Target: DUF1330 domain-containing protein from Hyphomicrobiales

Target sequence: MAKGYWIAQVDVRDAERYKDYISTAKPAFERYGANFLARGGVVTQLEGKGRARNVVIEFPSMQHALDCYNSDEYQQALKIRQEVADTELMIMDGA

Starting minibinder: SPLRELLEALLEASKGSPANSPKNRAILRFLHKKLRKLQRELRMLQRKVRKSGGRDAAMYRAMIRPVNIGIAATLDAIIEVEER

Predicted starting complex, target first:
């Protein structure tokens, strides 16, 4: 089964409350089998603007990633994230 | 960068002790203080962008990017020490 990939680019406005987002979202990521491939590592920006914090998460499938995003646990965390960070988030099929 | 080097040194120093040890509590206090300073700088720069026009606003916007990088790096260092 092809993996699903959650790719986020984030500029954090309120880091203390962003930590609240992270802790609130953690049960959802664990429940749906998230495997963090990159979390906040050093970025070399070769073209374009990008954002400061970059995350790549592998899920067992596209559907697992979608179910994670749509879960009650993640949607609760999302309310925090939307107040405290500027985010671009996508989910894409793997090969 | 001097901030990245400092964070790496603090992360190395944090190893071998739990997050609630006296050493790691001190590291976390320092990192939180650093983070608050960076967030104040971000807010100040954002105000300057709003109050400025043209070239001045572009200059202040350019100064925001390294601050955002510093915030992200410091936040991730805090998370790593807390996971000890």
């Amino acid at each position: 089964m092809a993996k699903g990939y959650w790719i986020a680019q984030v500029d954090v406005r309120d880091a203390e409350r962003y930590k609240d987002y992270i802790s609130t979202a953690k049960p959802a990521f664990e429940r749906y089998g998230a495997n963090f491939l990159a979390r906040g590592g050093v970025v070399t920006q070769l073209e374009g603007k990008g954002r400061a914090r970059n995350v790549v998460i592998e899920f067992p499938s596209m559907q697992h990633a979608l179910d994670c995003y749509n879960s009650d646990e993640y949607q609760q965390a999302l309310k925090i994230r939307q107040e405290v960070a500027d985010t671009e988030l996508m989910i894409m099929d793997g090969a | 960068s001097p901030l990245r080097e400092l964070l790496e040194a603090l992360l190395e120093a944090s190893k071998g002790s739990p997050a609630n040890s006296p050493k790691n509590r001190a590291i976390l206090r320092f990192l939180h203080k650093k983070l608050r300073k960076l967030q104040r700088e971000l807010r100040m720069l954002q105000r300057k962008v709003r109050k400025s026009g043209g070239r001045d606003a572009a200059m202040y916007r350019a100064m925001i990017r390294p601050v955002n990088i510093g915030i992200a790096a410091t936040l991730d260092a805090i998370i790593e020490v807390e996971e000890r």

All structures here are predicted, and every shift in binding is a computer model's assessment of those structures, with nothing measured.

## Round 1: L35R and L75F

With L35R in helix 2 and L75F in helix 3, the binder is predicted to bind far worse than the starting design, which remains the parent. Binder Leu35 originally rests on target Ala15, and Leu75 on target Val12, Tyr18 and Lys19. The variant cannot be placed reliably, so its contacts are unknown. Added charge or bulk may disrupt this packing, but neither change can be singled out.

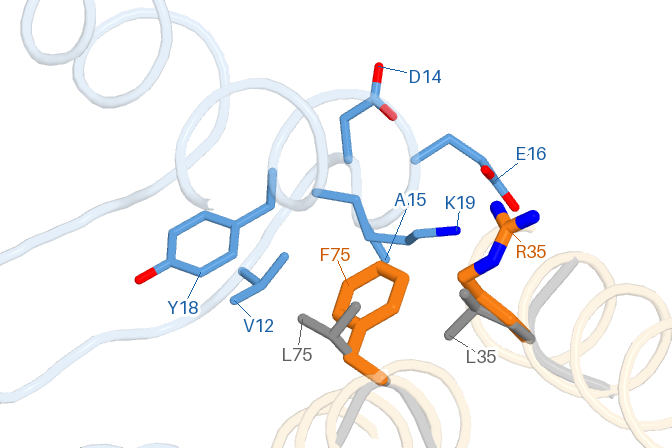
L35R and L75F laid onto the parent's pose, with old side chains gray, new ones orange, and target Val12, Asp14, Ala15, Glu16, Tyr18 and Lys19 blue. Dashes in these pictures mark polar contacts in a single prediction; the text counts only contacts that most of the models share.

## Round 2: R65Y and L75R

R65Y and L75R, both in helix 3, give a design predicted to bind far worse. In the parent, Arg65 hydrogen-bonds to the backbone of target Lys49. The model finds no dependable pose for the variant. Losing that arginine could matter, as could forcing a charge into the largely nonpolar site of binder Leu75.

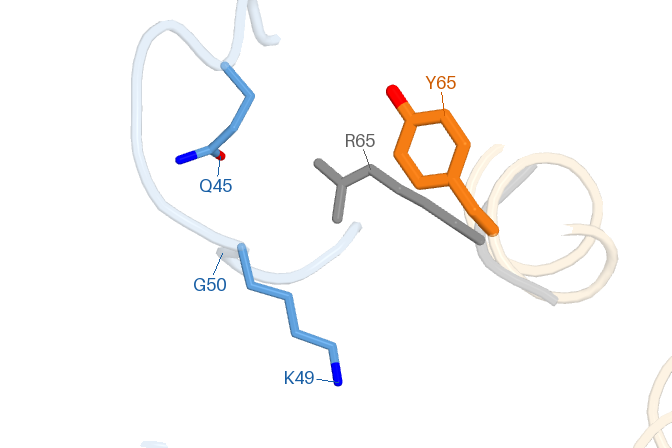
R65Y laid onto the parent's pose, near target Gln45, Lys49 and Gly50.

## Round 3: Q46D and A62R

Combining Q46D in helix 2 with A62R in helix 3 yields a binder predicted to bind better, and it becomes the parent. Neither original residue holds a steady contact. Binder Asp46 now forms a salt bridge with target Arg13, Arg62 stays unengaged, and binder Arg65 gains packing against target Lys49. The new charge pair is a plausible cause, although neither change is tested alone.

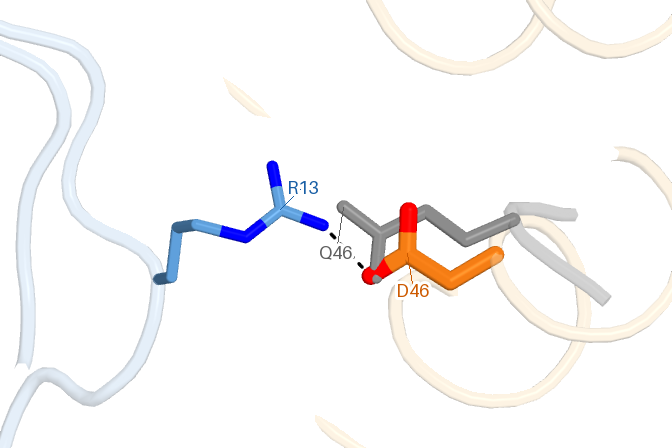
Q46D beside target Arg13.

## Round 4: L35E and E83Q

The variant carrying L35E in helix 2 and E83Q at the end of helix 3 is predicted to bind worse. Binder Glu35 keeps leucine's packing on target Ala15 and adds a hydrogen bond to its backbone. Neutral Gln83, however, gives up the salt bridge to target Arg39, and binder Arg65 stops packing against target Lys49. The added bond may not repay the lost charge pair or the cost of partly burying a carboxylate.

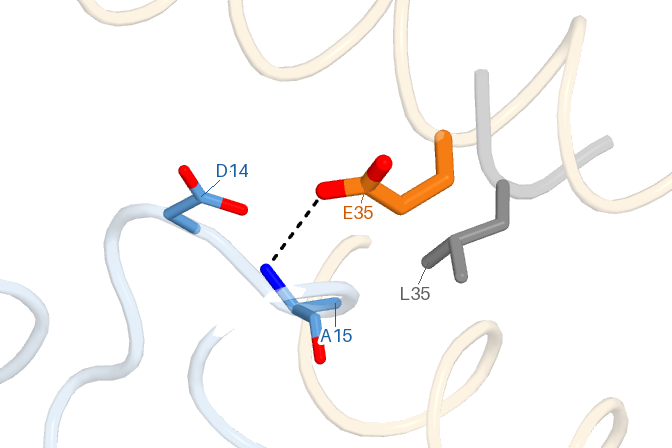
L35E with target Asp14 and Ala15.

## Round 5: Q39W

Q39W, in helix 2, is predicted to bind far worse than the parent. Binder Gln39 lies against target Asp14 and Ala15 and hydrogen-bonds to the Ala15 backbone. Tryptophan instead bonds to the backbone of target Arg13 and leans on Asp14 and Glu16. Elsewhere, the binder gains packing at target Gly40 but loses some at Lys49 and Asp11, suggesting that the large ring disturbs the fit beyond its own site.

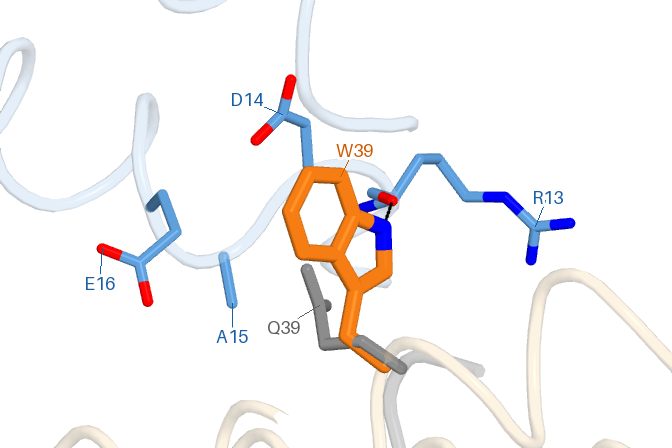
Q39W next to target Arg13, Asp14, Ala15 and Glu16.

## Round 6: L42I

After L42I in helix 2, the design is predicted to bind worse. Binder Leu42 only grazes target Val12 and Arg13, and isoleucine makes no lasting contact. Branching nearer the backbone may suit the helix less well, but so small a contact difference explains little.

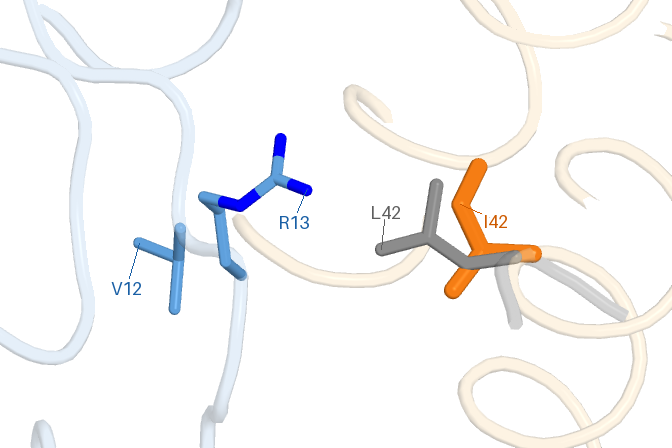
L42I near target Val12 and Arg13.

## Round 7: R61Q

R61Q in helix 3 leaves predicted binding about the same and is not kept. Neither side chain engages the target steadily. Binder Arg65 loses its packing on target Lys49 here too, which suggests that this contact counts for little.

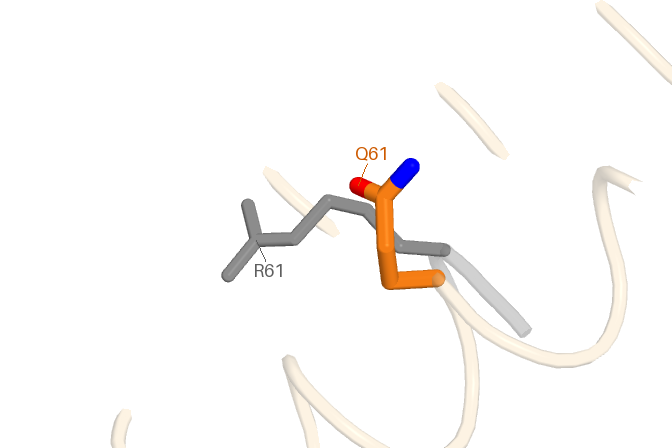
R61Q, with no target residue close enough to draw.

## Round 8: L75V and E83N

Two helix 3 changes, L75V and E83N, produce a variant predicted to bind far worse. The parent's Leu75 reaches target Tyr18 and Lys19, whereas the shorter valine keeps only Lys19. Binder Asn83 brushes target Lys26 in place of the salt bridge to target Arg39. Either loss could be responsible, and a new hydrogen bond from binder Gln39 to the backbone of target Arg13 does not appear to compensate.

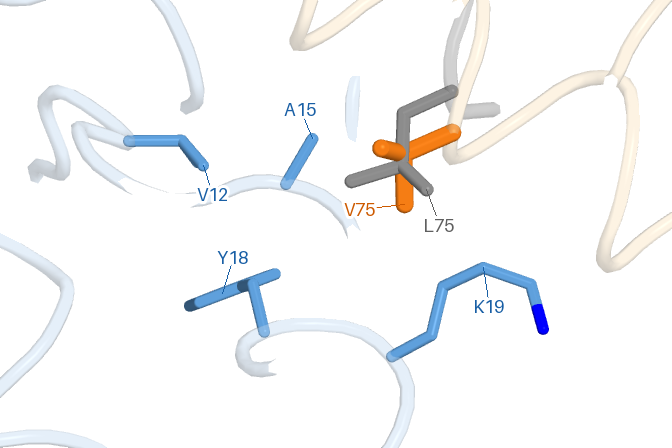
L75V among target Val12, Ala15, Tyr18 and Lys19.

## Round 9: A72I

With A72I in helix 3, the binder is predicted to bind far worse. Its Ala72 sits against Ala52 and Arg53 on a target strand. Isoleucine keeps both and adds target Val12, but binder Ile69 comes off target Ala52, Ile71 off target Val12, and Arg65 no longer packs against target Lys49. The larger side chain probably acts as a wedge, holding its neighbors away.

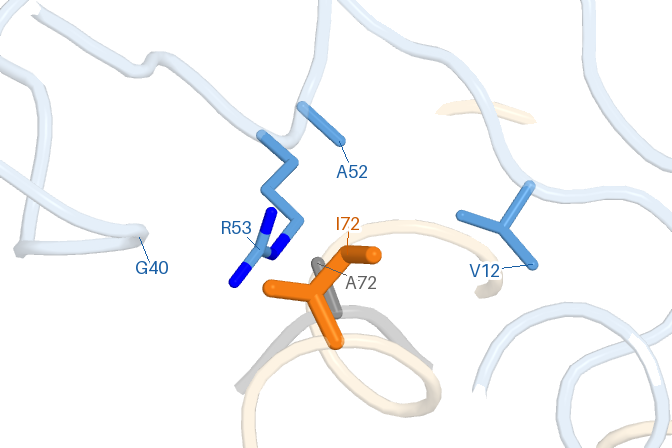
A72I with target Val12, Gly40, Ala52 and Arg53.

## Round 10: N68S

N68S in helix 3 is predicted to bind better and joins Q46D and A62R in the parent. Binder Asn68 presses against target Asp11, while serine only skims target Asp11 and Ala52. The gains lie elsewhere: binder Arg4 and Gln39 hydrogen-bond to the target backbone at Gly40 and Arg13, respectively, and binder His32 meets target Lys19. Binder Arg65 gives up its packing on target Lys49. A smaller residue may let the surrounding helices settle more closely.

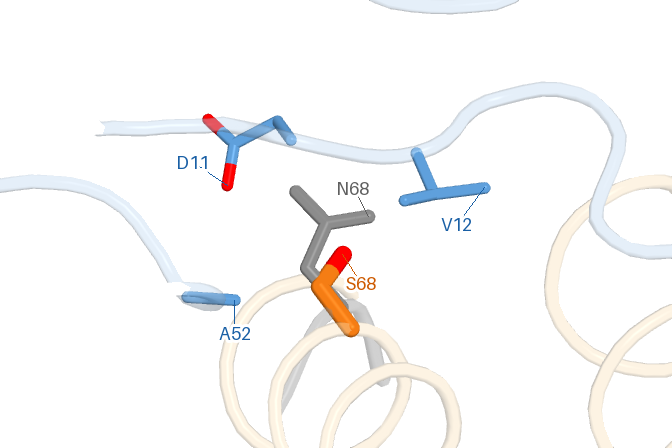
N68S near target Asp11, Val12 and Ala52.

## Round 11: L42K and L75A

Pairing L42K in helix 2 with L75A in helix 3 gives a design predicted to bind far worse. The parent's Leu42 rests on target Arg13, which the similarly charged lysine does not engage. Binder Ala75 contacts target Val12 instead of Tyr18 and Lys19.

The whole binder shifts, losing the contacts of its Arg4 and His32 and bringing its Arg65 near the like charge of target Lys49, though it gains packing at target Asp11 and Ala52. Removing either leucine could be what unseats it.

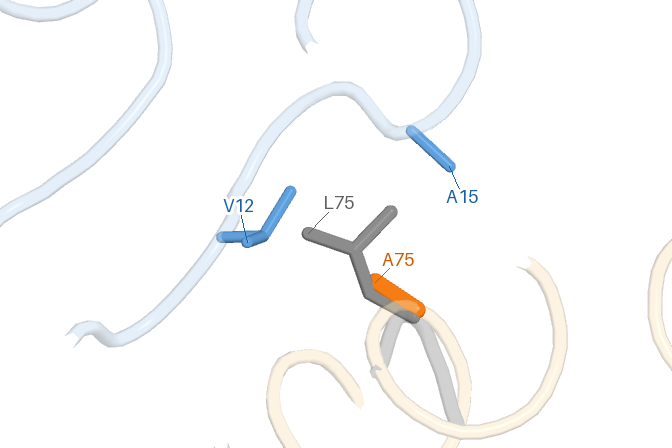
L75A with the old binder laid onto the new pose, beside target Val12 and Ala15.

## Round 12: D76Y

The helix 3 variant D76Y is predicted to bind worse. Binder Asp76 lies against target Arg39, Gly40 and Arg53, forming a salt bridge with Arg53. Tyrosine rests on target Gly40 and Gly41 and cannot supply the charge, a likely reason for the decline. Binder Arg4, His32 and Arg65 also each lose a contact, although binder Asp46 recovers a salt bridge to target Arg13 that the parent lacks.

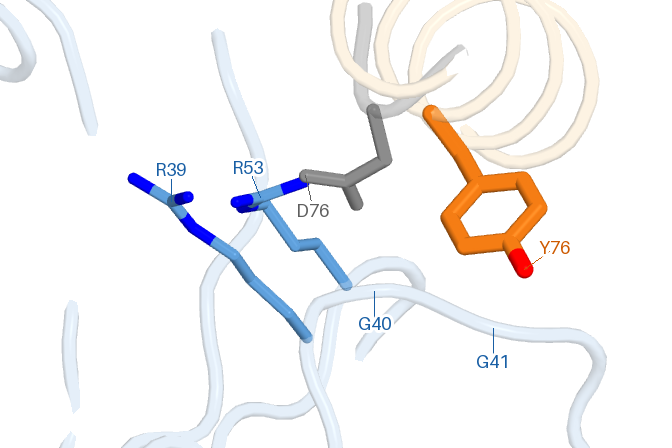
D76Y with target Arg39, Gly40, Gly41 and Arg53.

## Round 13: Q39F and E82D

When Q39F in helix 2 accompanies E82D in helix 3, the binder is predicted to bind far worse. The parent's Gln39 bonds to the backbone of target Arg13 and Ala15, and its Glu82 pairs with target Lys19. The variant's placement is too uncertain to assign contacts. Phenylalanine's side chain cannot make those hydrogen bonds and aspartate has less reach than glutamate, so both may contribute.

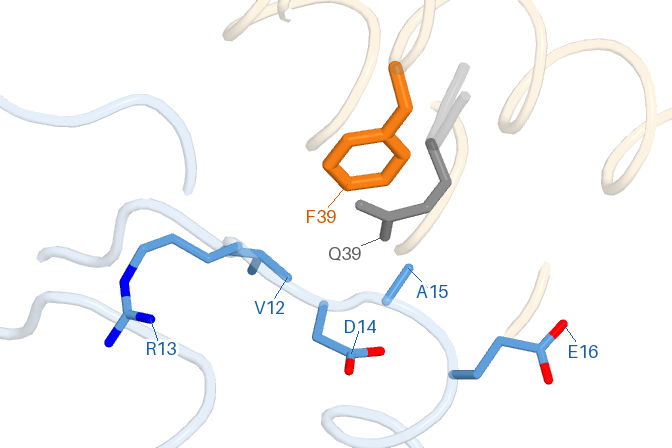
Q39F alongside target Val12, Arg13, Asp14, Ala15 and Glu16.

## Round 14: H32N

With H32N in helix 2, the design is predicted to bind better and becomes the parent. Histidine simply rests against target Lys19, whereas asparagine hydrogen-bonds to it, and binder Leu75 regains target Val12. An amide oxygen is a good partner for lysine, and these gains seem to outweigh the losses: binder Ile78 and Glu82 release target Lys19, and binder Asp76 stops packing against target Arg53 while keeping the salt bridge.

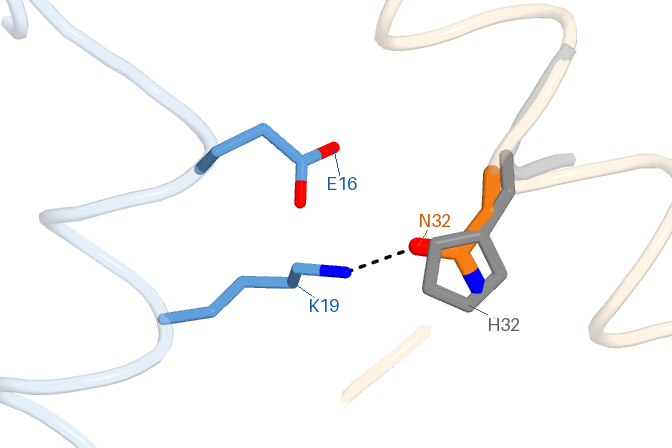
H32N near target Glu16 and Lys19.

## Round 15: I79T

Predicted binding is essentially unchanged by I79T in helix 3, so the parent stays. Binder Ile79 sits against target Ile22, while the smaller, more polar threonine makes only glancing contact with target Ile22 and Arg39. A new hydrogen bond from binder Asp76 to the backbone of target Gly40 may offset the lost packing.

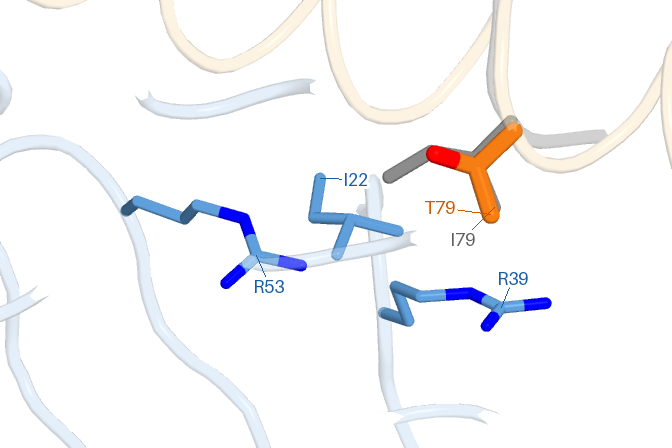
I79T with target Ile22, Arg39 and Arg53.

## Round 16: R36L

R36L in helix 2 is predicted to bind about as well as the parent and is not carried forward. Binder Arg36 hardly reaches target Glu16, and leucine lies more fully against it. Nonpolar contact with a charged side chain probably offers little.

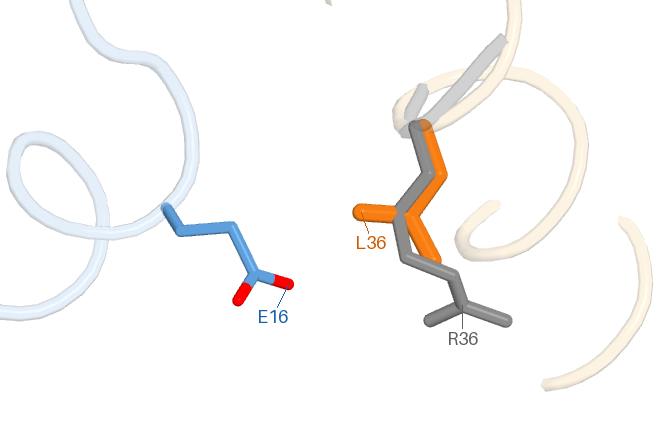
R36L beside target Glu16.

## What the target wants

The best design comes from round 14. It carries H32N, Q46D, A62R and N68S, has a confidently modelled interface, and is predicted to bind far better than the start.

Final sequence: SPLRELLEALLEASKGSPANSPKNRAILRFLNKKLRKLQRELRMLDRKVRKSGGRDAAMYRRMIRPVSIGIAATLDAIIEVEER

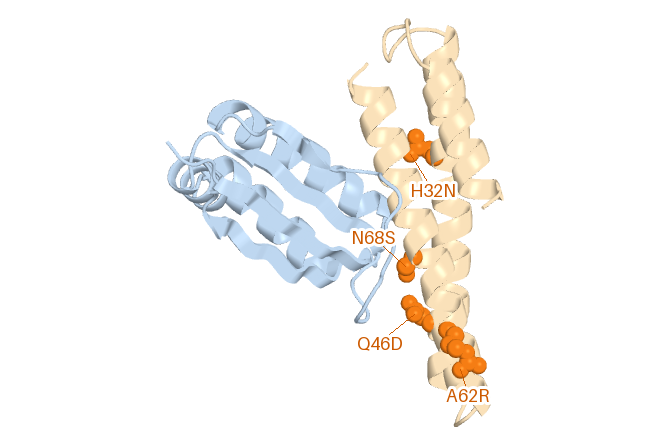
The final complex, with the target pale blue, the binder pale orange and side chains that differ from the start as orange spheres.

The predictions favor a nonpolar center on binder helix 3: Ile69 on target Ala52, Ile71 on target Val12, a small Ala72 against target Ala52 and Arg53, and Leu75 across target Val12, Tyr18 and Lys19. Every variant replacing Leu75 is predicted to bind far worse, though each carries a second change. Binder Leu35 covers target Ala15, and Ile79, where threonine is tolerated, covers target Ile22.

Around this center, they favor polar side chains matched to the target's backbone and positive charges. The binder's amides, Asn32 and Gln39, bond to target Lys19 and to the backbone of target Arg13 and Ala15, respectively. Its acids, Asp76 and Glu83, pair with target Arg53 and Arg39. Its Arg4 reaches the target backbone at Gly40, and its Arg65 does so at Lys49 and Gly50. A small serine is preferred to asparagine at binder position 68. Binder Asp46 and Arg62 are supported only as a pair, and neither holds a steady contact in the final model.

The predictions argue against added bulk at binder position 72, aromatic rings at 39 or 76, and replacing Leu42. Less certainly, because the evidence comes from paired changes, they also disfavor replacing Leu75, putting a charge at 35 or removing the one at 83.